Design review: a nanobody against a RelE/StbE family toxin

The starting design is a 119-residue nanobody that sits against the strands of an addiction module toxin of the RelE/StbE family, from the Patescibacteria group.

Target sequence: MQNKYFVYIPKKPRKSVIKIPQPWQKRILDVLTALETNPFLGEKMHADMADRRKIVIWPYRIIYRIKEKEGIIEVLEIDHRQNMPYK

Starting nanobody: QVQLQESGGGLVQAGGSLRLSCAASGISISNSFLAWYRQTPGKQRERIAIIRSEDLIKYVDSVKGRFTISRDDAKNTMYLQMNSLIPEDTAVYYCNLIRLKRSGSEPFWGRGTQVTVSS

Folding the sequences together gives this model.
């Protein structure tokens, strides 16, 4: 009996992934599919984002959250890594 | 007051069809996840289908191709079309509504409807 997570990609990150050129778009979509059976694939984030996980497909990253009781993965962000401000 | 009410269960012979309905009141099903679960005696409740939108539907392998989940947000109702039924489909079927929030989630459950498939 398979316990698969439902990977939910809300409107904002969905629009982001559509704009991403190949081959990165396909790599990102393949990783999202892998989350169905491998929800803990991403690295736990730190500090006030500790409920989230990230996967880096350079130069992009995926940020997501696991709703374990519900069997749902909520994709929060798919974006280019360089969007962090310089300090 | 939120209520989910299943209907359409009953006794059917193997190879037959049933259509289950889950009508919601006190809450809109818009922007929610909707799922069907089933439970046989002595086993844990199993999610067999989940829908967010027409393009975001998943089934367990045992029902794929035979069952179809759908939603009609205007009627505030979810459906499960069950075709080619087999005795192993005998169970209590529950509808489930999940509204994700920024923190946590808010689940709602129906009381269940019995489906019995005779050989």
């Amino acid at each position: 009996m398979q316990n698969k997570y439902f990977v939910y990609i809300p409107k904002k990150p969905r629009k982001s992934v559509i704009k991403i050129p190949q081959p990165w778009q396909k790599r990102i979509l393949d990783v999202l599919t892998a989350l169905e059976t491998n929800p803990f694939l991403g690295e736990k984030m730190h500090a006030d984002m500790a409920d989230r996980r990230k996967i880096v497909i350079w130069p992009y990253r995926i940020i997501y959250r696991i709703k374990e009781k519900e069997g749902i993965i909520e994709v929060l962000e798919i974006d280019h890594r360089q969007n962090m401000p310089y300090k | 007051q939120v209520q989910l009410q299943e209907s359409g269960g009953g006794l059917v012979q193997a190879g037959g069809s049933l259509r289950l309905s889950c009508a919601a009141s006190g809450i809109s099903i818009s922007n929610s996840f909707l799922a069907w679960y089933r439970q046989t005696p002595g086993k844990q409740r199993e999610r067999i289908a989940i829908i967010r939108s027409e393009d975001l539907i998943k089934y367990v392998d045992s029902v794929k191709g035979r069952f179809t989940i759908s939603r009609d947000d205007a009627k505030n109702t979810m459906y499960l079309q069950m075709n080619s039924l087999i005795p192993e489909d005998t169970a209590v079927y529950y509808c489930n509504l999940i509204r994700l929030k920024r923190s946590g989630s808010e689940p709602f459950w129906g009381r269940g409807t019995q489906v019995t498939v005779s050989s």

Numbering is sequential along each chain and follows no antibody scheme. Binder residues F33 in CDR1 and I50, R52, L56 and K58 in CDR2 cover a hydrophobic patch formed by target F6, Y8 and I72. CDR3 lies against target K67, E70, I72 and E74, while framework R47 hydrogen-bonds to the target backbone at E70 and G71. Every structure and effect on binding described here comes from computation, not experiment.

1. F33P replaces the binder's aromatic ring that rests on target F6, Y8 and I72. The sequence containing it is predicted to bind more loosely than the starting design, which remains the current lead. The variant has no reliable pose, but proline probably cannot cover the patch as phenylalanine does.

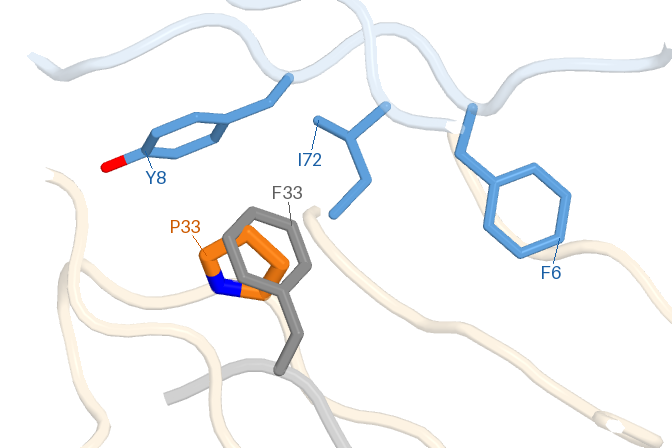
F33P with target F6, Y8 and I72, showing the old side chain in gray, the new one in orange and target residues in blue. In every panel, a dashed line is a polar contact in that particular model; the text follows the consensus of the predictions, so the two can differ.

2. G104Q adds a side chain to a CDR3 glycine whose backbone hydrogen-bonds to target K67. The substitution is expected to leave the nanobody binding more tightly, and it is carried forward. Q104 only grazes K67, but the backbone of binder R102 now bonds to that lysine. A loop rearrangement may explain the gain, even though R102 also approaches the like-charged target R65.

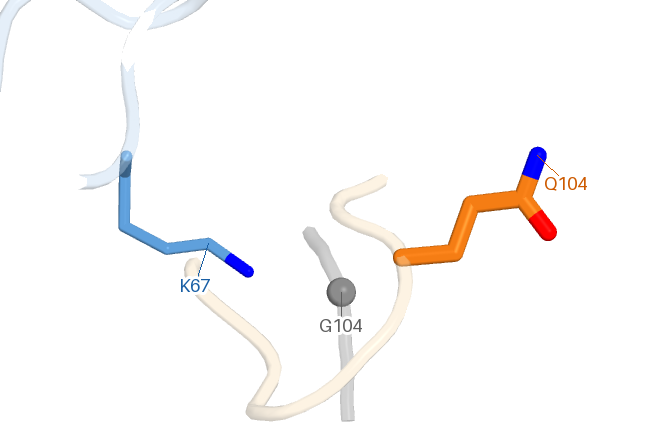
G104Q beside target K67.

3. I98Y puts a large aromatic residue where a CDR3 isoleucine leans on target E70. The computed binding call is a loss, so I98 stays. The variant cannot be placed with confidence, which leaves crowding by the ring as only a guess.

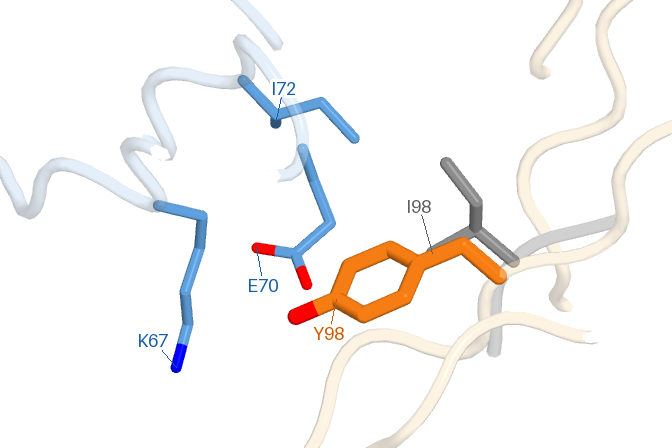
I98Y with target K67, E70 and I72.

4. S105N enlarges a CDR3 serine that touches and hydrogen-bonds to target E70. The verdict is reduced predicted binding, and the substitution is dropped. N105 keeps the bond and also reaches target K67, but binder L100 loses contact with target E74, and binder R102 loses its backbone bond to K67. The extra bulk seems to displace its neighbors.

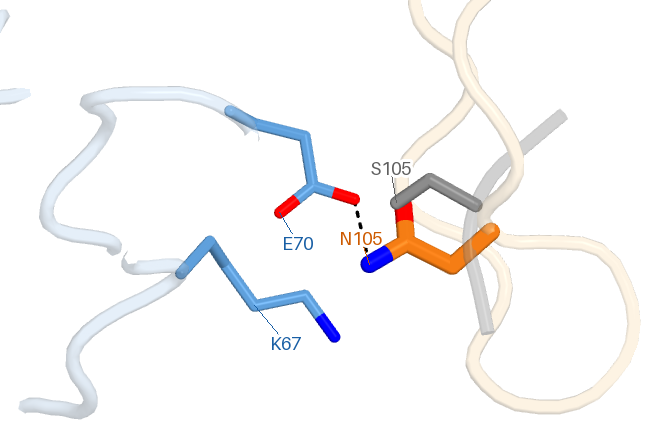
S105N with target K67 and E70.

5. K101D reverses the charge of a CDR3 residue whose backbone bonds to target K67 in the current lead. The takeaway is that modelled binding deteriorates sharply, so K101 stays. No dependable pose is available to explain this. An aspartate may disturb the loop or sit poorly in a region that includes target E70 and E74.

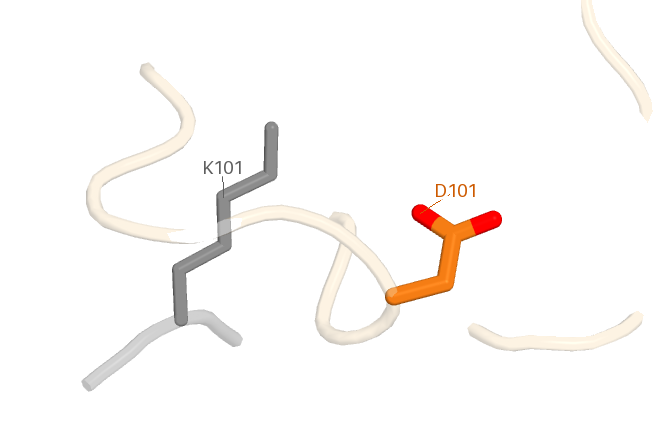
K101D laid onto the earlier design's pose, with no target residue close enough to be drawn.

6. K58Q neutralizes a CDR2 lysine that lies on target F6 and forms a salt bridge with target E36. The resulting sequence is predicted to bind more tightly and becomes the current lead. Q58 gives up the bridge, keeps F6, touches target K4 and hydrogen-bonds to the backbone of target Y5. That backbone bond plausibly outweighs a charge pair that water can weaken.

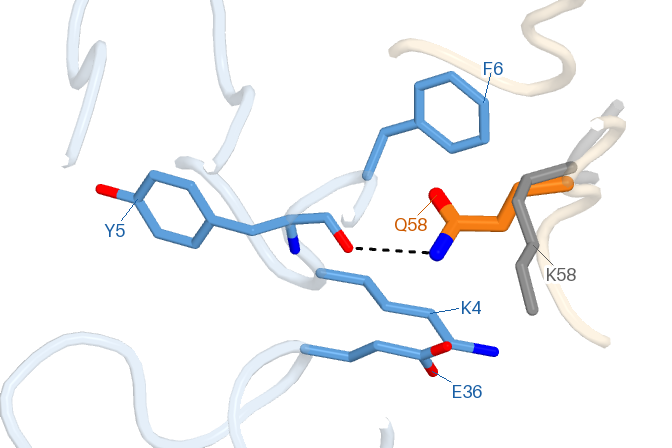
K58Q with target K4, Y5, F6 and E36.

7. L56G removes a CDR2 side chain that contacts target Y8, while P107N replaces a CDR3 proline with no consistent target contact. Together they are expected to leave the nanobody binding more tightly, and both are kept. G56 just brushes target F6, as N107 does target E70. Such faint contacts do not explain the gain, and neither substitution can be credited alone.

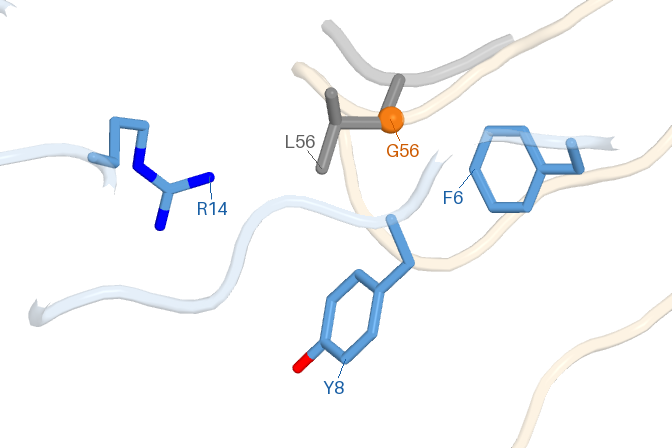
L56G with target F6, Y8 and R14.

8. L100Q introduces an amide where a CDR3 leucine nestles among target K67, I72 and E74. The computed call is a large loss, and L100 is retained. Q100 hydrogen-bonds to K67 and E74, and binder N107 to target E70. However, the I72 contact disappears, along with the backbone bonds from binder K101 and R102 to K67 and the contact of binder Q58 with target K4. The new polar bonds apparently cannot replace hydrophobic packing and a well-seated loop.

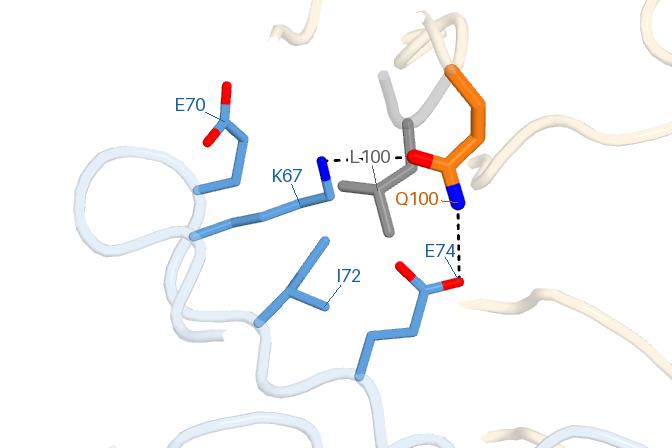
L100Q with target K67, E70, I72 and E74.

9. S53D places an acid at a CDR2 position that has no lasting contact with the target. The verdict is improved predicted binding, making this variant the current lead. D53 rests against target Y8 and hydrogen-bonds to it, while binder R52 and Q58 release target F6 and K4, respectively. A carboxylate is a good partner for a tyrosine hydroxyl, which likely accounts for the gain.

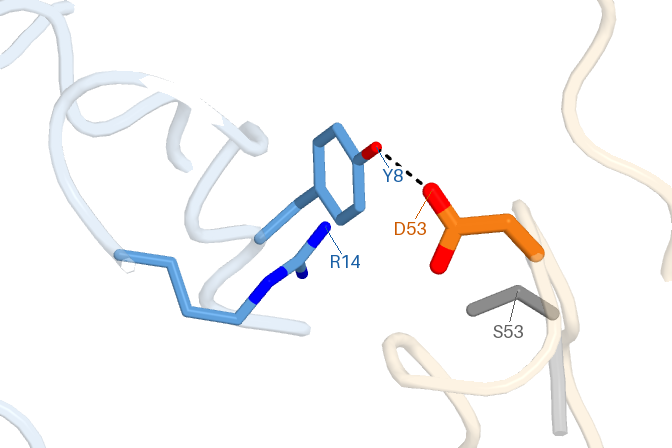
S53D with target Y8 and R14.

10. F33I swaps the CDR1 ring on target F6, Y8 and I72 for a smaller, branched hydrophobic side chain. Here modelled binding deteriorates, and F33 stays. I33 keeps F6 and I72 but misses Y8. Binder D53 also loses Y8, and binder L100 loses target E70. New hydrogen bonds from binder R52 to Y8 and binder N107 to E70 do not make up the difference, suggesting that the patch needs the ring's full breadth.

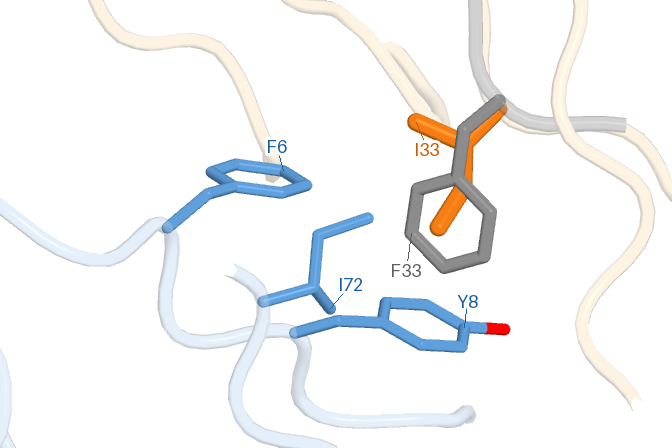
F33I with target F6, Y8 and I72.

11. S105I removes the CDR3 hydroxyl that bonds to target E70. The sequence containing it is predicted to bind far more loosely and is set aside. I105 touches target K67 and E70 without a hydrogen bond. Binder L100 comes away from target E70 and I72, and binder R47 loses a bond to the backbone of target K4. Taken with S105N, this suggests that bulk is costly here and losing the bond costs more still.

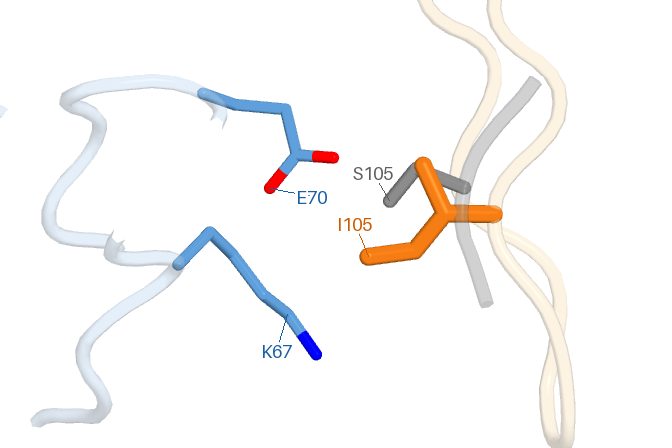
S105I with target K67 and E70.

12. F33Q replaces the ring covering target F6, Y8 and I72 with an amide, and G56R adds a long, charged side chain where CDR2 skims F6 and Y8. The pair is expected to leave the nanobody binding much less tightly, so neither is kept. With no trustworthy pose, the cause is unclear. The loss agrees with the other F33 variants, but R56 may contribute.

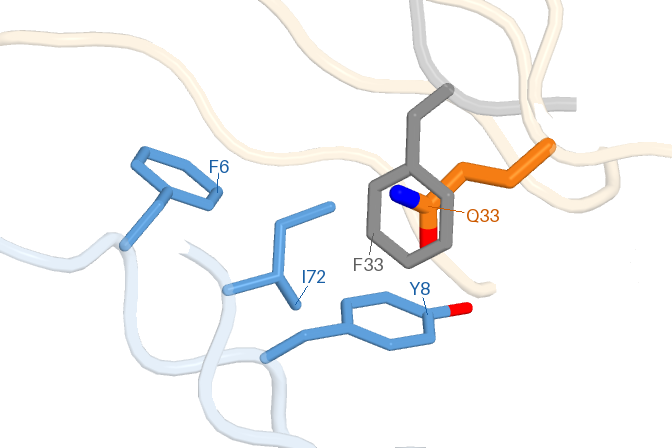
F33Q with target F6, Y8 and I72.

13. R52P puts proline in place of the CDR2 arginine lying against target Y8. The computed call is a large loss, leaving the current lead unchanged. P52 contacts target F6 and Y8, and binder E54 bonds to Y8 and the backbone of target K11. Meanwhile, binder D53 loses Y8 and binder D55 stops resting on target R14. Proline probably reshapes the loop at the expense of more valuable contacts.

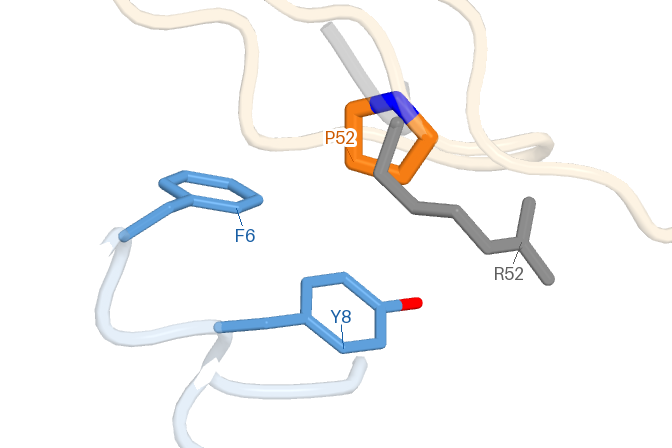
R52P with target F6 and Y8.

14. R52H exchanges the same binder arginine on target Y8 for a shorter, ring-shaped side chain. The verdict is reduced predicted binding, and arginine stays. H52 still touches Y8 and even adds a hydrogen bond to it, so the contacts do not explain the loss.

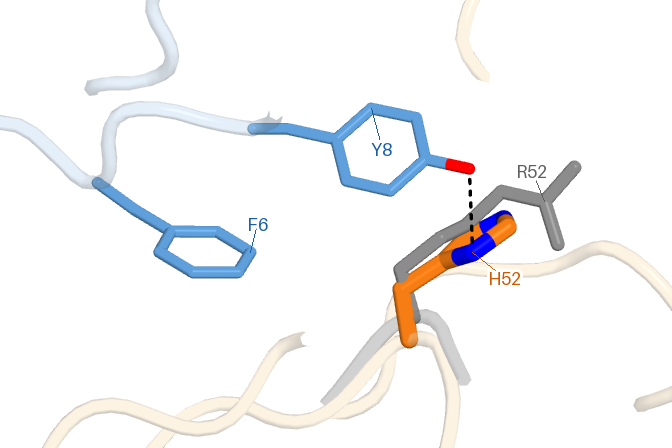
R52H with target F6 and Y8.

15. S103L puts a hydrophobic side chain at a CDR3 position that only grazes target K67. The takeaway is that modelled binding holds roughly steady, and the current lead keeps serine. L103 makes the same marginal contact, so this side chain probably contributes little to the interface.

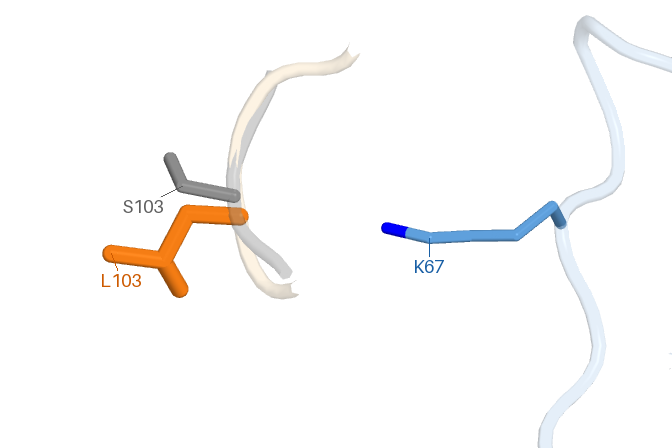
S103L beside target K67.

16. D55G removes a CDR2 carboxylate that sits against target R14 in a salt bridge. This sequence is predicted to bind more loosely and is not carried forward. G55 has no stable contact, and binder D53 loses target Y8. Binder R52 gains contact with target F6 and a bond to Y8, and binder Q58 regains target K4, but these fall short. The salt bridge may both hold the target and position D53.

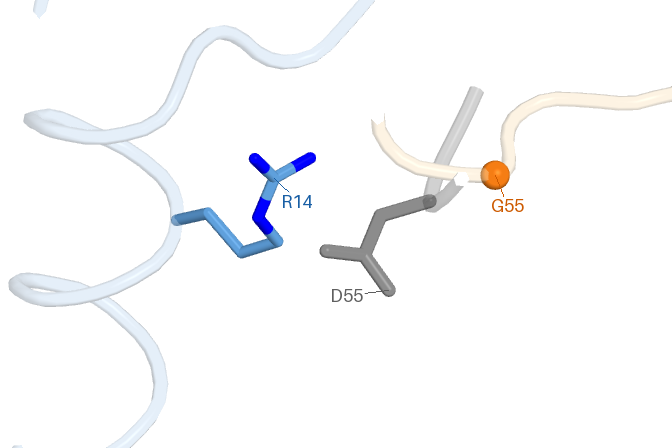
D55G beside target R14.

The best design overall is variant 9, which carries S53D, L56G, K58Q, G104Q and P107N. It is predicted to bind far better than the starting design, and its interface is modelled with confidence.

Final nanobody: QVQLQESGGGLVQAGGSLRLSCAASGISISNSFLAWYRQTPGKQRERIAIIRDEDGIQYVDSVKGRFTISRDDAKNTMYLQMNSLIPEDTAVYYCNLIRLKRSQSENFWGRGTQVTVSS

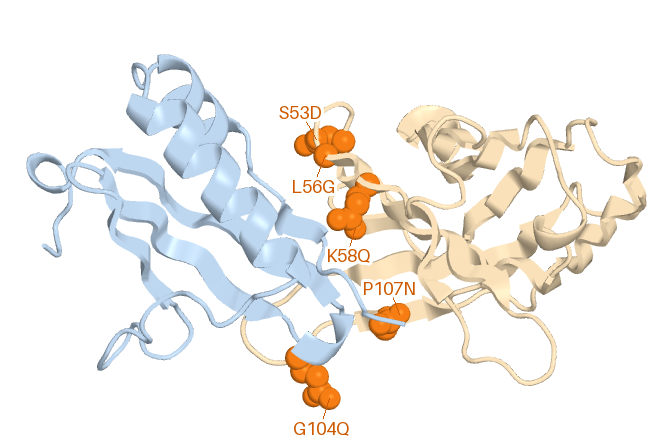
The whole final complex, with the target in pale blue, the binder in pale orange and side chains that differ from the start as orange spheres.

Against this target, the predictions favor a hydrophobic center with a polar rim. In the center, binder F33 and I50 cover the target's F6, Y8 and I72 patch, and binder L100 meets I72 from CDR3. On the rim, the favored CDR2 has arginine at 52 and aspartate at 53 against target Y8, aspartate at 55 paired with target R14, and glutamine at 58 bonded to the backbone of target Y5. Framework R47 also bonds to the target backbone, although it, like I50, is untested by substitution.

In CDR3, the predictions favor keeping the backbones of K101 and R102 on target K67, with I98 and the small, hydrogen-bonding S105 on target E70. Binder R102 also forms a salt bridge with target D51, despite lying near target R52 and R65. The predictions disfavor losing the binder's ring at 33, proline or histidine at 52, glycine at 55, tyrosine at 98, glutamine at 100, aspartate at 101 and added bulk at 105. They also caution against adding hydrogen bonds at the cost of the packing around them.